A binder for this HPt domain-containing protein from Cytophagales faces a surface of mixed chemistry. The site is largely helical, and its methionine, leucine and phenylalanine side chains lie alongside glutamates, lysines and a histidine. The problem is to cover the nonpolar groups while leaving the charged ones with either water or a suitable partner.

The target sequence is: MLQLTNINYQMVLEMAEGEKDFEIELLEAIVNSVIDLRNKYVEGILGQNEEMIMQARHKIKPTLSLFGLEKLSSVIEEGKIILGENNMIGPETDRHKTEFIEAVEDLIEEINQIDK

The starting design, an 80-residue minibinder, is: DRDRAERALRRVARRYGIDDASPEFRALKRMYVAFADDDDDALRALRSRAFRSGGRRRVLAVFFFFLNAFDFRDELRRRR

Predicted structure:
């Protein structure tokens, strides 16, 4: 059994109720959502745009809980502290930005391994 | 702007066969309000009820597709 650690695949299956085309649509929408998050989150950091980051966090929150994106959620929670304490600049912010991008990419890669 | 969001929600709901007068559309509006108010507990409760009720996946999926498609920038800014 493939061990999925970035997404609660059971919740995707429950929403799809055995309809493979619908499952694929859900997975594609999750990927699109986290790509949008990545772009806005990173752009917000680079521009020191706290509002853009807060809006990105707010928008993704239901997706995080609905599909059990626990690793990505954890990195985002870390970012609330790191970005606030460092005013979105400096080496700790750069490290967080790298970890955030990796978390998004790990999730996308894991989703891409479903349905081979 | 709330009017924009409700119009968009209505449009997405109709695409998936959810009528404006239906209990399903009322559930969608409640989910949107909980989301806009940043009320995590309310949204979690609405999600859990939808999963337990069976046959409610359409409501959850429609809400998720709406979130994916709609630009909330102005609506969320006002809630700060």
């Amino acid at each position: 059994m493939l061990q999925l650690t970035n997404i609660n695949y059971q919740m995707v299956l429950e929403m799809a109720e055995g309809e493979k085309d619908f499952e694929i649509e859900l997975l594609e929408a999750i990927v699109n959502s986290v790509i949008d998050l990545r772009n806005k989150y990173v752009e917000g950091i680079l521009g020191q745009n706290e509002e853009m980051i807060m809006q990105a966090r707010h928008k993704i929150k239901p997706t995080l809980s609905l599909f059990g994106l626990e690793k990505l959620s954890s990195v985002i929670e870390e970012g609330k502290i790191i970005l606030g304490e460092n005013n979105m600049i400096g080496p700790e912010t750069d490290r967080h930005k790298t970890e955030f991008i990796e978390a998004v990419e790990d999730l996308i890669e894991e989703i891409n391994q479903i349905d081979k | 702007d709330r009017d924009r969001a409700e119009r968009a929600l209505r449009r997405v709901a109709r695409r998936y066969g959810i009528d404006d007068a239906s209990p399903e559309f009322r559930a969608l509006k409640r989910m949107y309000v909980a989301f806009a108010d940043d009320d995590d507990d309310a949204l979690r409760a609405l999600r859990s009820r939808a999963f337990r009720s069976g046959g409610r996946r359409r409501v959850l999926a429609v809400f998720f597709f709406f979130l994916n498609a709609f630009d909330f920038r102005d609506e969320l800014r006002r809630r700060r």

All structures and outcomes described here are computed predictions that no measurement has verified. Each mutant is made from, and compared with, the baseline, meaning the best design so far. Target residues are identified as such, and all others belong to the binder.

## Mutant 1: A61G and F64V

Together, A61G and F64V appear beneficial to predicted binding. Both shrink side chains on helix 4. Phe64 spreads across target Leu26, Ala29, Ile30, Thr63 and Phe67, whereas Val64 keeps only target Leu26 and Phe67, and Gly61 merely grazes target Phe22. Meanwhile Arg57, Arg58 and Leu60 gain contacts, suggesting that a slimmer helix seats better. This mutant becomes the baseline.

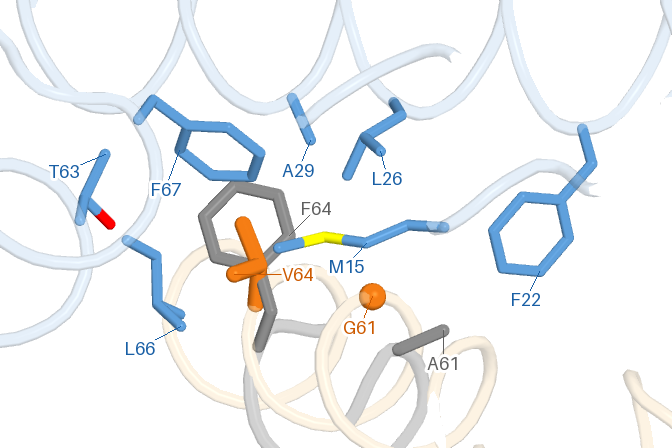
F64V and A61G, with old side chains in gray, new ones in orange and target residues, including Phe22, Leu26 and Phe67, in blue. Throughout, dashed lines are the polar contacts of just the one model drawn; the text counts only contacts that most of the models share.

## Mutant 2: R57E and F72M

When R57E and F72M are introduced, the predicted complex is far weaker, and the binder cannot be placed reliably. In the baseline, Arg57 of helix 4 forms a salt bridge with target Glu17 and lies against target Glu14, so a glutamate here would probably be repelled. Replacing Phe72, which rests on target Lys59, may add to the cost. Neither substitution is kept.

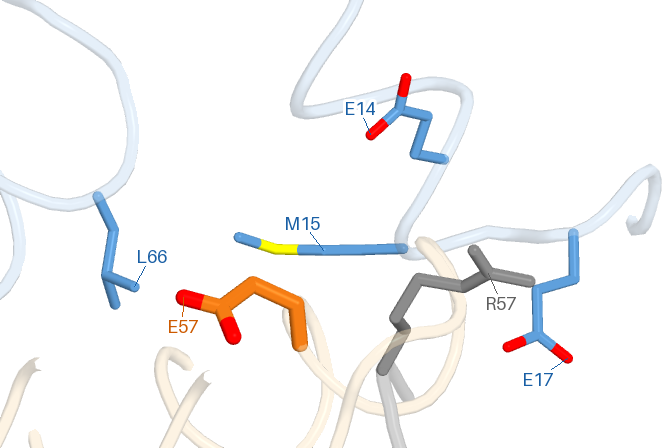
R57E, laid onto the baseline pose, with target Glu14, Met15, Glu17 and Leu66.

## Mutant 3: Y16H and L76F

It seems that Y16H and L76F, when placed in the baseline, are favorable to predicted binding. On helix 1, the smaller His16 preserves the tyrosine's hydrogen bond to target Glu25 and its contact with target Phe22. Loop residue Leu76 only skims the target, and Phe76 finds no lasting partner, while Asp38 and Arg57 lose some packing. The contacts do not explain the gain. Both substitutions are carried forward.

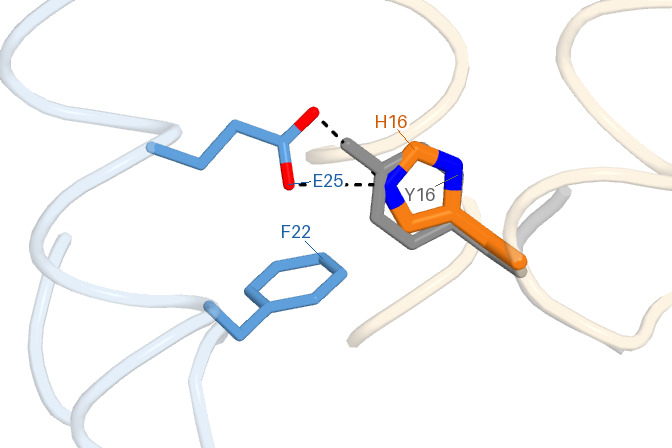
Y16H beside target Phe22 and Glu25.

## Mutant 4: A36I, F51W and F65M

The combination of A36I, F51W and F65M appears beneficial to modelled binding. On helix 3, Trp51 retains target Met11 and Glu14 and extends its larger ring to target Met15. On helix 4, flexible Met65 still covers target Phe22, Glu25 and Leu26, while Ile36 remains peripheral.

Elsewhere, Arg57 gains a salt bridge to target Glu14, Asp38 and Phe76 settle against target His58, and Asn68 loses its hydrogen bond to target Ser33. Broader nonpolar coverage plausibly contributes to the gain. All three substitutions join the baseline.

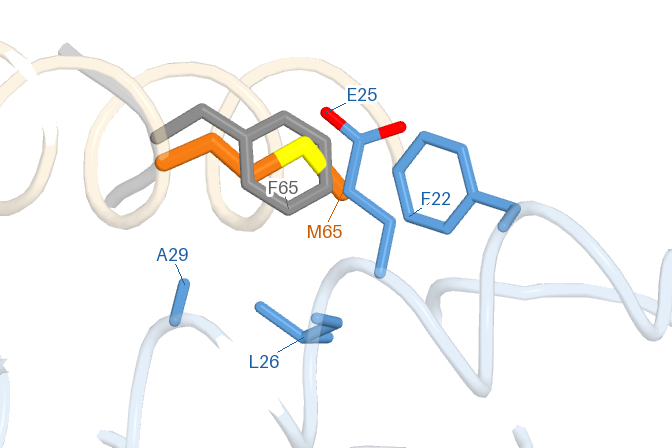
F65M among target Phe22, Glu25, Leu26 and Ala29.

## Mutant 5: F76H and R79E

With F76H and R79E, the complex is predicted to be weaker. In the baseline, Phe76 now lies against target Gln55, His58 and Lys59, but the more polar His76 holds none of them. Nearby in the same loop, Arg79 has only a glancing contact to lose, so the missing phenyl ring is the likelier cause. The baseline stands.

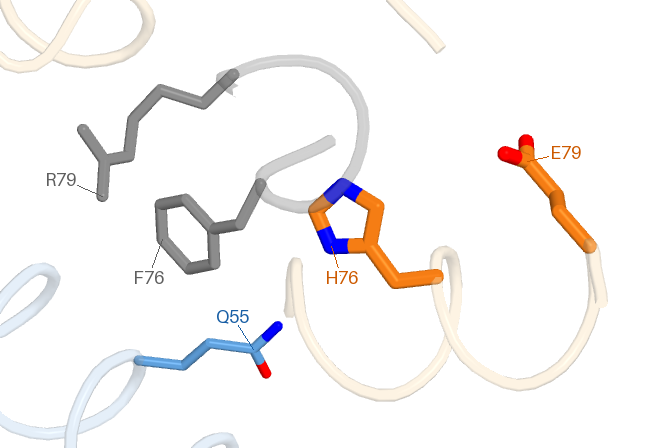
F76H and R79E near target Gln55, with the baseline binder laid onto the mutant's pose.

## Mutant 6: D38G, V62I and R73T

Placed in the baseline, D38G, V62I and R73T seem unfavorable to predicted binding. Loop residue Asp38 leans on target His58 and pairs with target Lys61, a salt bridge that glycine cannot supply. Ile62 meets target Phe22 just as valine does, and position 73 is marginal in either form. The lost charge pair is the simplest explanation, and the mutant is set aside.

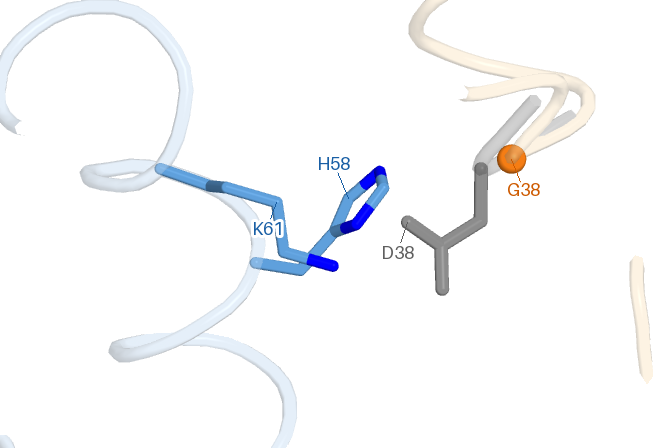
D38G beside target His58 and Lys61.

## Mutant 7: I36T, D40L, R47E and R77F

Collectively, I36T, D40L, R47E and R77F appear detrimental to computed binding. On helix 3, Leu40 touches target Lys61 but cannot replace the aspartate's salt bridge. Glu47 stays on target Leu66 without the arginine's hydrogen bond to target Ser65, and Arg57 loses its bridge to target Glu14. Thr36 makes no lasting contact. The altered charges probably outweigh the new contact between Phe77 and target Gln55, and none of the substitutions is retained.

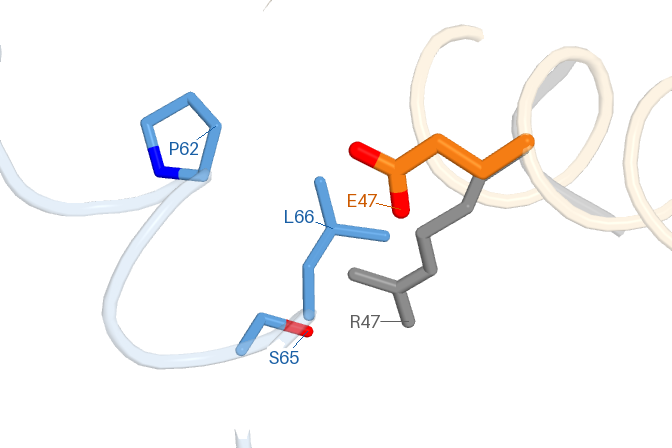
R47E with target Pro62, Ser65 and Leu66.

## Mutant 8: F35E, L43N, L60Q and G61Y

When F35E, L43N, L60Q and G61Y are introduced, the modelled complex is far weaker and has no dependable arrangement. In the baseline, Phe35 of helix 2 and Leu43 of helix 3 cover target Pro62, while Leu60 of helix 4 covers target Met15 and Leu66. Polar replacements are costly to bury against such groups, and tyrosine may not fit where Gly61 sits. Any of these changes could be responsible. The baseline is unchanged.

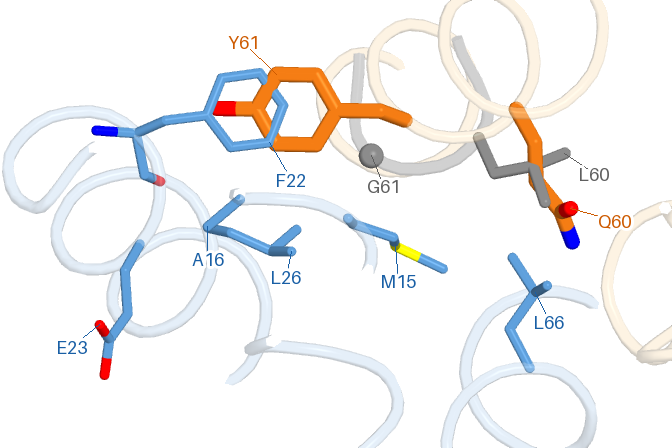
G61Y and L60Q, laid onto the baseline pose, with target residues including Met15, Phe22, Leu26 and Leu66.

## Mutant 9: F63H and F72I

It seems that F63H and F72I are unfavorable to predicted binding. Position 63 of helix 4 only brushes target Pro62 with either ring. In the loop, β-branched Ile72 loses the contact of Phe72 with target Lys59, and Arg73 comes close to target Lys40, a like charge. Lost packing and repulsion may both contribute, and the pair is dropped.

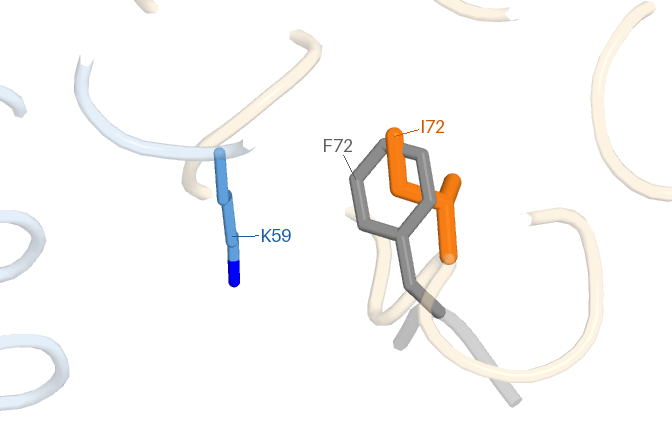
F72I beside target Lys59.

## Mutant 10: R58I and F63Y

R58I and F63Y appear strongly detrimental to predicted binding. Arg58 of helix 4 pairs with target Glu19 and lies against target Phe22, whereas the shorter, uncharged isoleucine hardly reaches the surface. Tyr63 gains contact with target Pro62 as Leu43 loses it, and Arg57 gives up its bridge to target Glu14. The lost charge pairs may explain much of the decline, despite a new hydrogen bond from Asn68 to target Ser33. Neither substitution is kept.

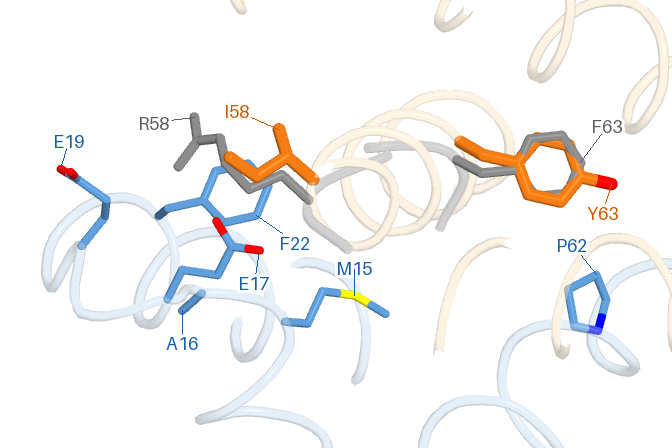
R58I and F63Y with target residues including Glu19, Phe22 and Pro62.

## Mutant 11: D1S, G54P, V62I and N68A

When D1S, G54P, V62I and N68A are introduced, the predicted complex is tighter. On helix 4, Ala68 keeps contact with target Ala29 using less bulk, and Ile62 remains on target Phe22. Pro54 may stiffen the loop near target Glu17, while Ser1 stays out of the interface.

Leu60 leaves target Leu66, but Leu67 and Phe70 gain backbone hydrogen bonds to target Lys59. Perhaps the smaller residue at position 68 permits this approach, although its effect is not isolated. All four substitutions enter the baseline.

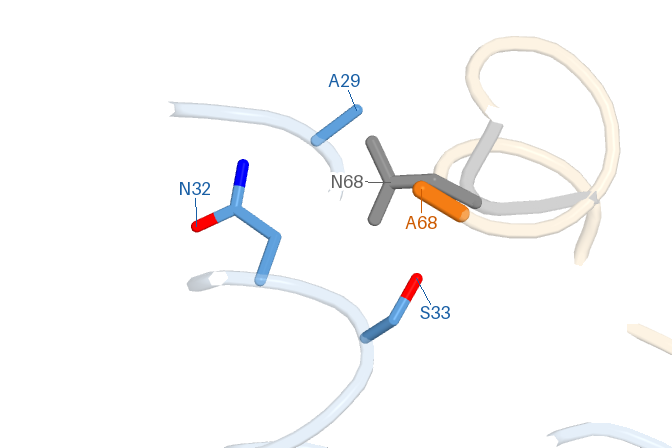
N68A opposite target Ala29, Asn32 and Ser33.

## Mutant 12: D38G, L43F, A68L and R77M

In this baseline, D38G, L43F, A68L and R77M seem highly unfavorable to modelled binding. Leu68 reaches beyond target Ala29 to target Ile30, Ser33 and Thr63, yet Val64, Met65 and Phe76 all lose contacts. A larger side chain can apparently gain packing at the expense of others. Gly38 again forfeits the bridge to target Lys61, while Phe43 stays on target Pro62 and Met77 is unengaged. The mutant is discarded.

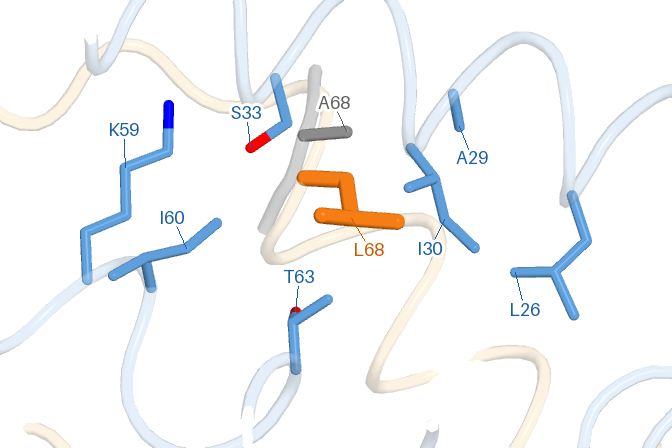
A68L among target residues including Ala29, Ile30, Ser33 and Thr63.

## Mutant 13: V33R, R47M and F72L

Together, V33R, R47M and F72L appear inconsequential for predicted binding. Met47 loses the hydrogen bond to target Ser65 but still covers target Leu66, suggesting that this bond is dispensable. Leu72 maintains contact with target Lys59, and position 33 of helix 2 lies outside the interface. Phe63 replaces Leu43 against target Pro62. The baseline stays as it is.

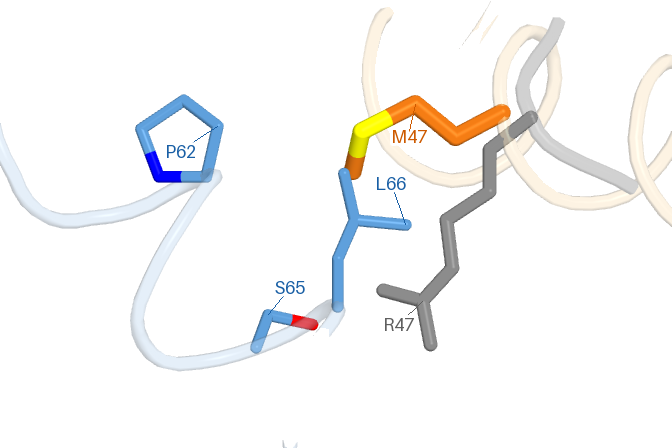
R47M with target Pro62, Ser65 and Leu66.

## Mutant 14: D40Q, G55F, A68W and R79T

With D40Q, G55F, A68W and R79T, the computed complex is far weaker. Neutral Gln40 loses the bridge to target Lys61, and Phe55 lacks the loop glycine's backbone hydrogen bond to target Glu17. Bulky Trp68 reaches target Asn32, while Leu67 loses its hydrogen bond to target Lys59 and Arg57 its bridge to target Glu14. Position 79 has little contact to lose. The polar losses probably accumulate, and nothing is carried forward.

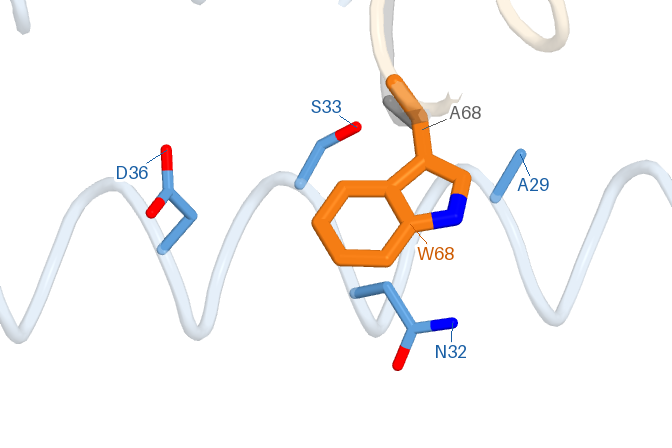
A68W opposite target Ala29, Asn32, Ser33 and Asp36.

## Mutant 15: A21G, V33R and F72L

It seems that A21G, V33R and F72L make little difference to predicted binding. Positions 21 and 33 do not engage the target before or after. Leucine again stands in for Phe72 against target Lys59, although Phe76 slips off that lysine, so an aromatic ring at position 72 appears optional. The baseline is retained.

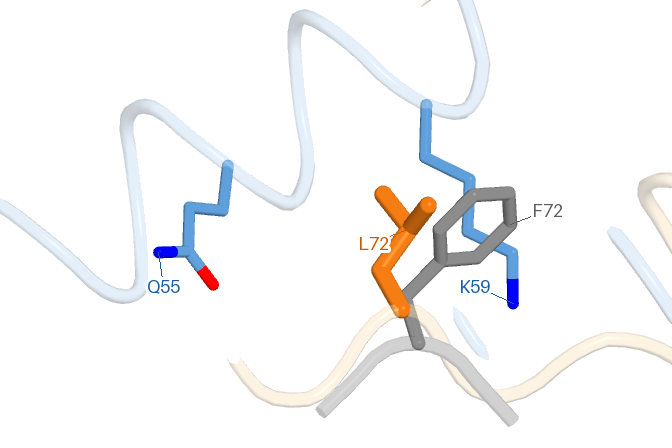
F72L near target Gln55 and Lys59.

## Mutant 16: R7A and D74E

R7A and D74E appear inconsequential for modelled binding. Neither position 7 in helix 1 nor position 74 in the terminal loop makes a lasting target contact with either side chain, which fits the neutral result. These substitutions are not adopted.

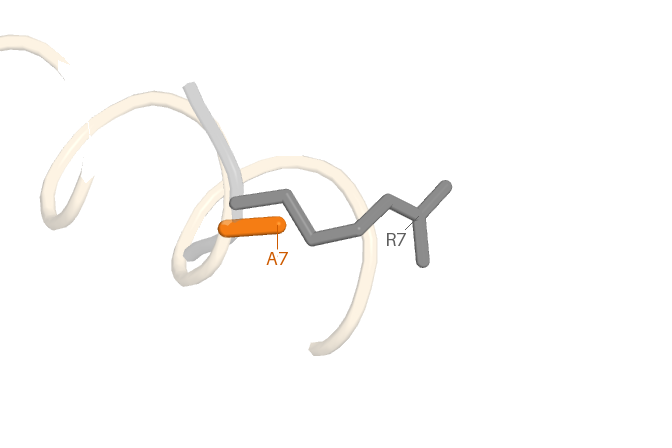
R7A, with no target residue near enough to be drawn.

## The resulting design

Mutant 11 is the best design overall and is predicted to bind far better than the starting one, through a confidently modelled interface. It carries D1S, Y16H, A36I, F51W, G54P, A61G, V62I, F64V, F65M, N68A and L76F.

Its sequence is: SRDRAERALRRVARRHGIDDASPEFRALKRMYVAFIDDDDDALRALRSRAWRSPGRRRVLGIFVMFLAAFDFRDEFRRRR

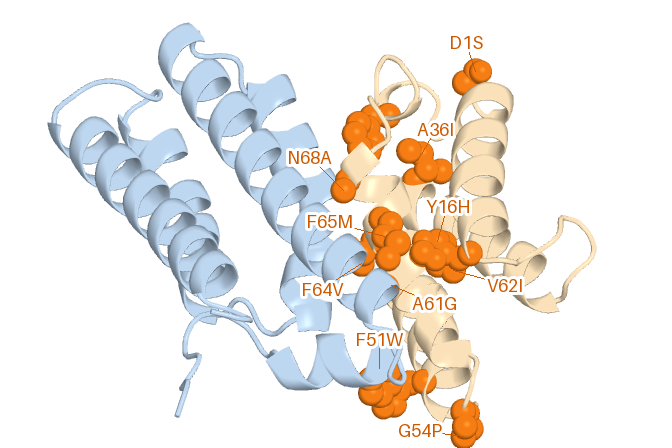
The whole final complex, with the target in pale blue, the binder in pale orange and side chains that differ from the start as orange spheres.

Because the substitutions come in groups, preferences at single positions are inferences. The predictions favor a compact, nonpolar face on helix 4: Ile62, Val64 and Met65 over the patch formed by target Phe22, Leu26 and Phe67, with small residues at positions 61 and 68. They also favor hydrophobic cover from Trp51 and Leu60 at target Met15, and from Phe35, Leu43 and Leu67 at target Pro62. Phenylalanine suits position 76, phenylalanine or leucine suits position 72, and arginine or methionine suits position 47.

Around this core, the predictions favor complementary polar groups: Asp38 and Asp40 for target Lys61, Arg57 and Arg58 near target Glu14, Glu17 and Glu19, and Arg15 and His16 for target Glu25. Backbone hydrogen bonds link Gly55 to target Glu17, and Leu67 and Phe70 to target Lys59. The changes to avoid, by these predictions, are removing or reversing the paired charges, making the core polar, and adding bulk at positions 55, 61 or 68.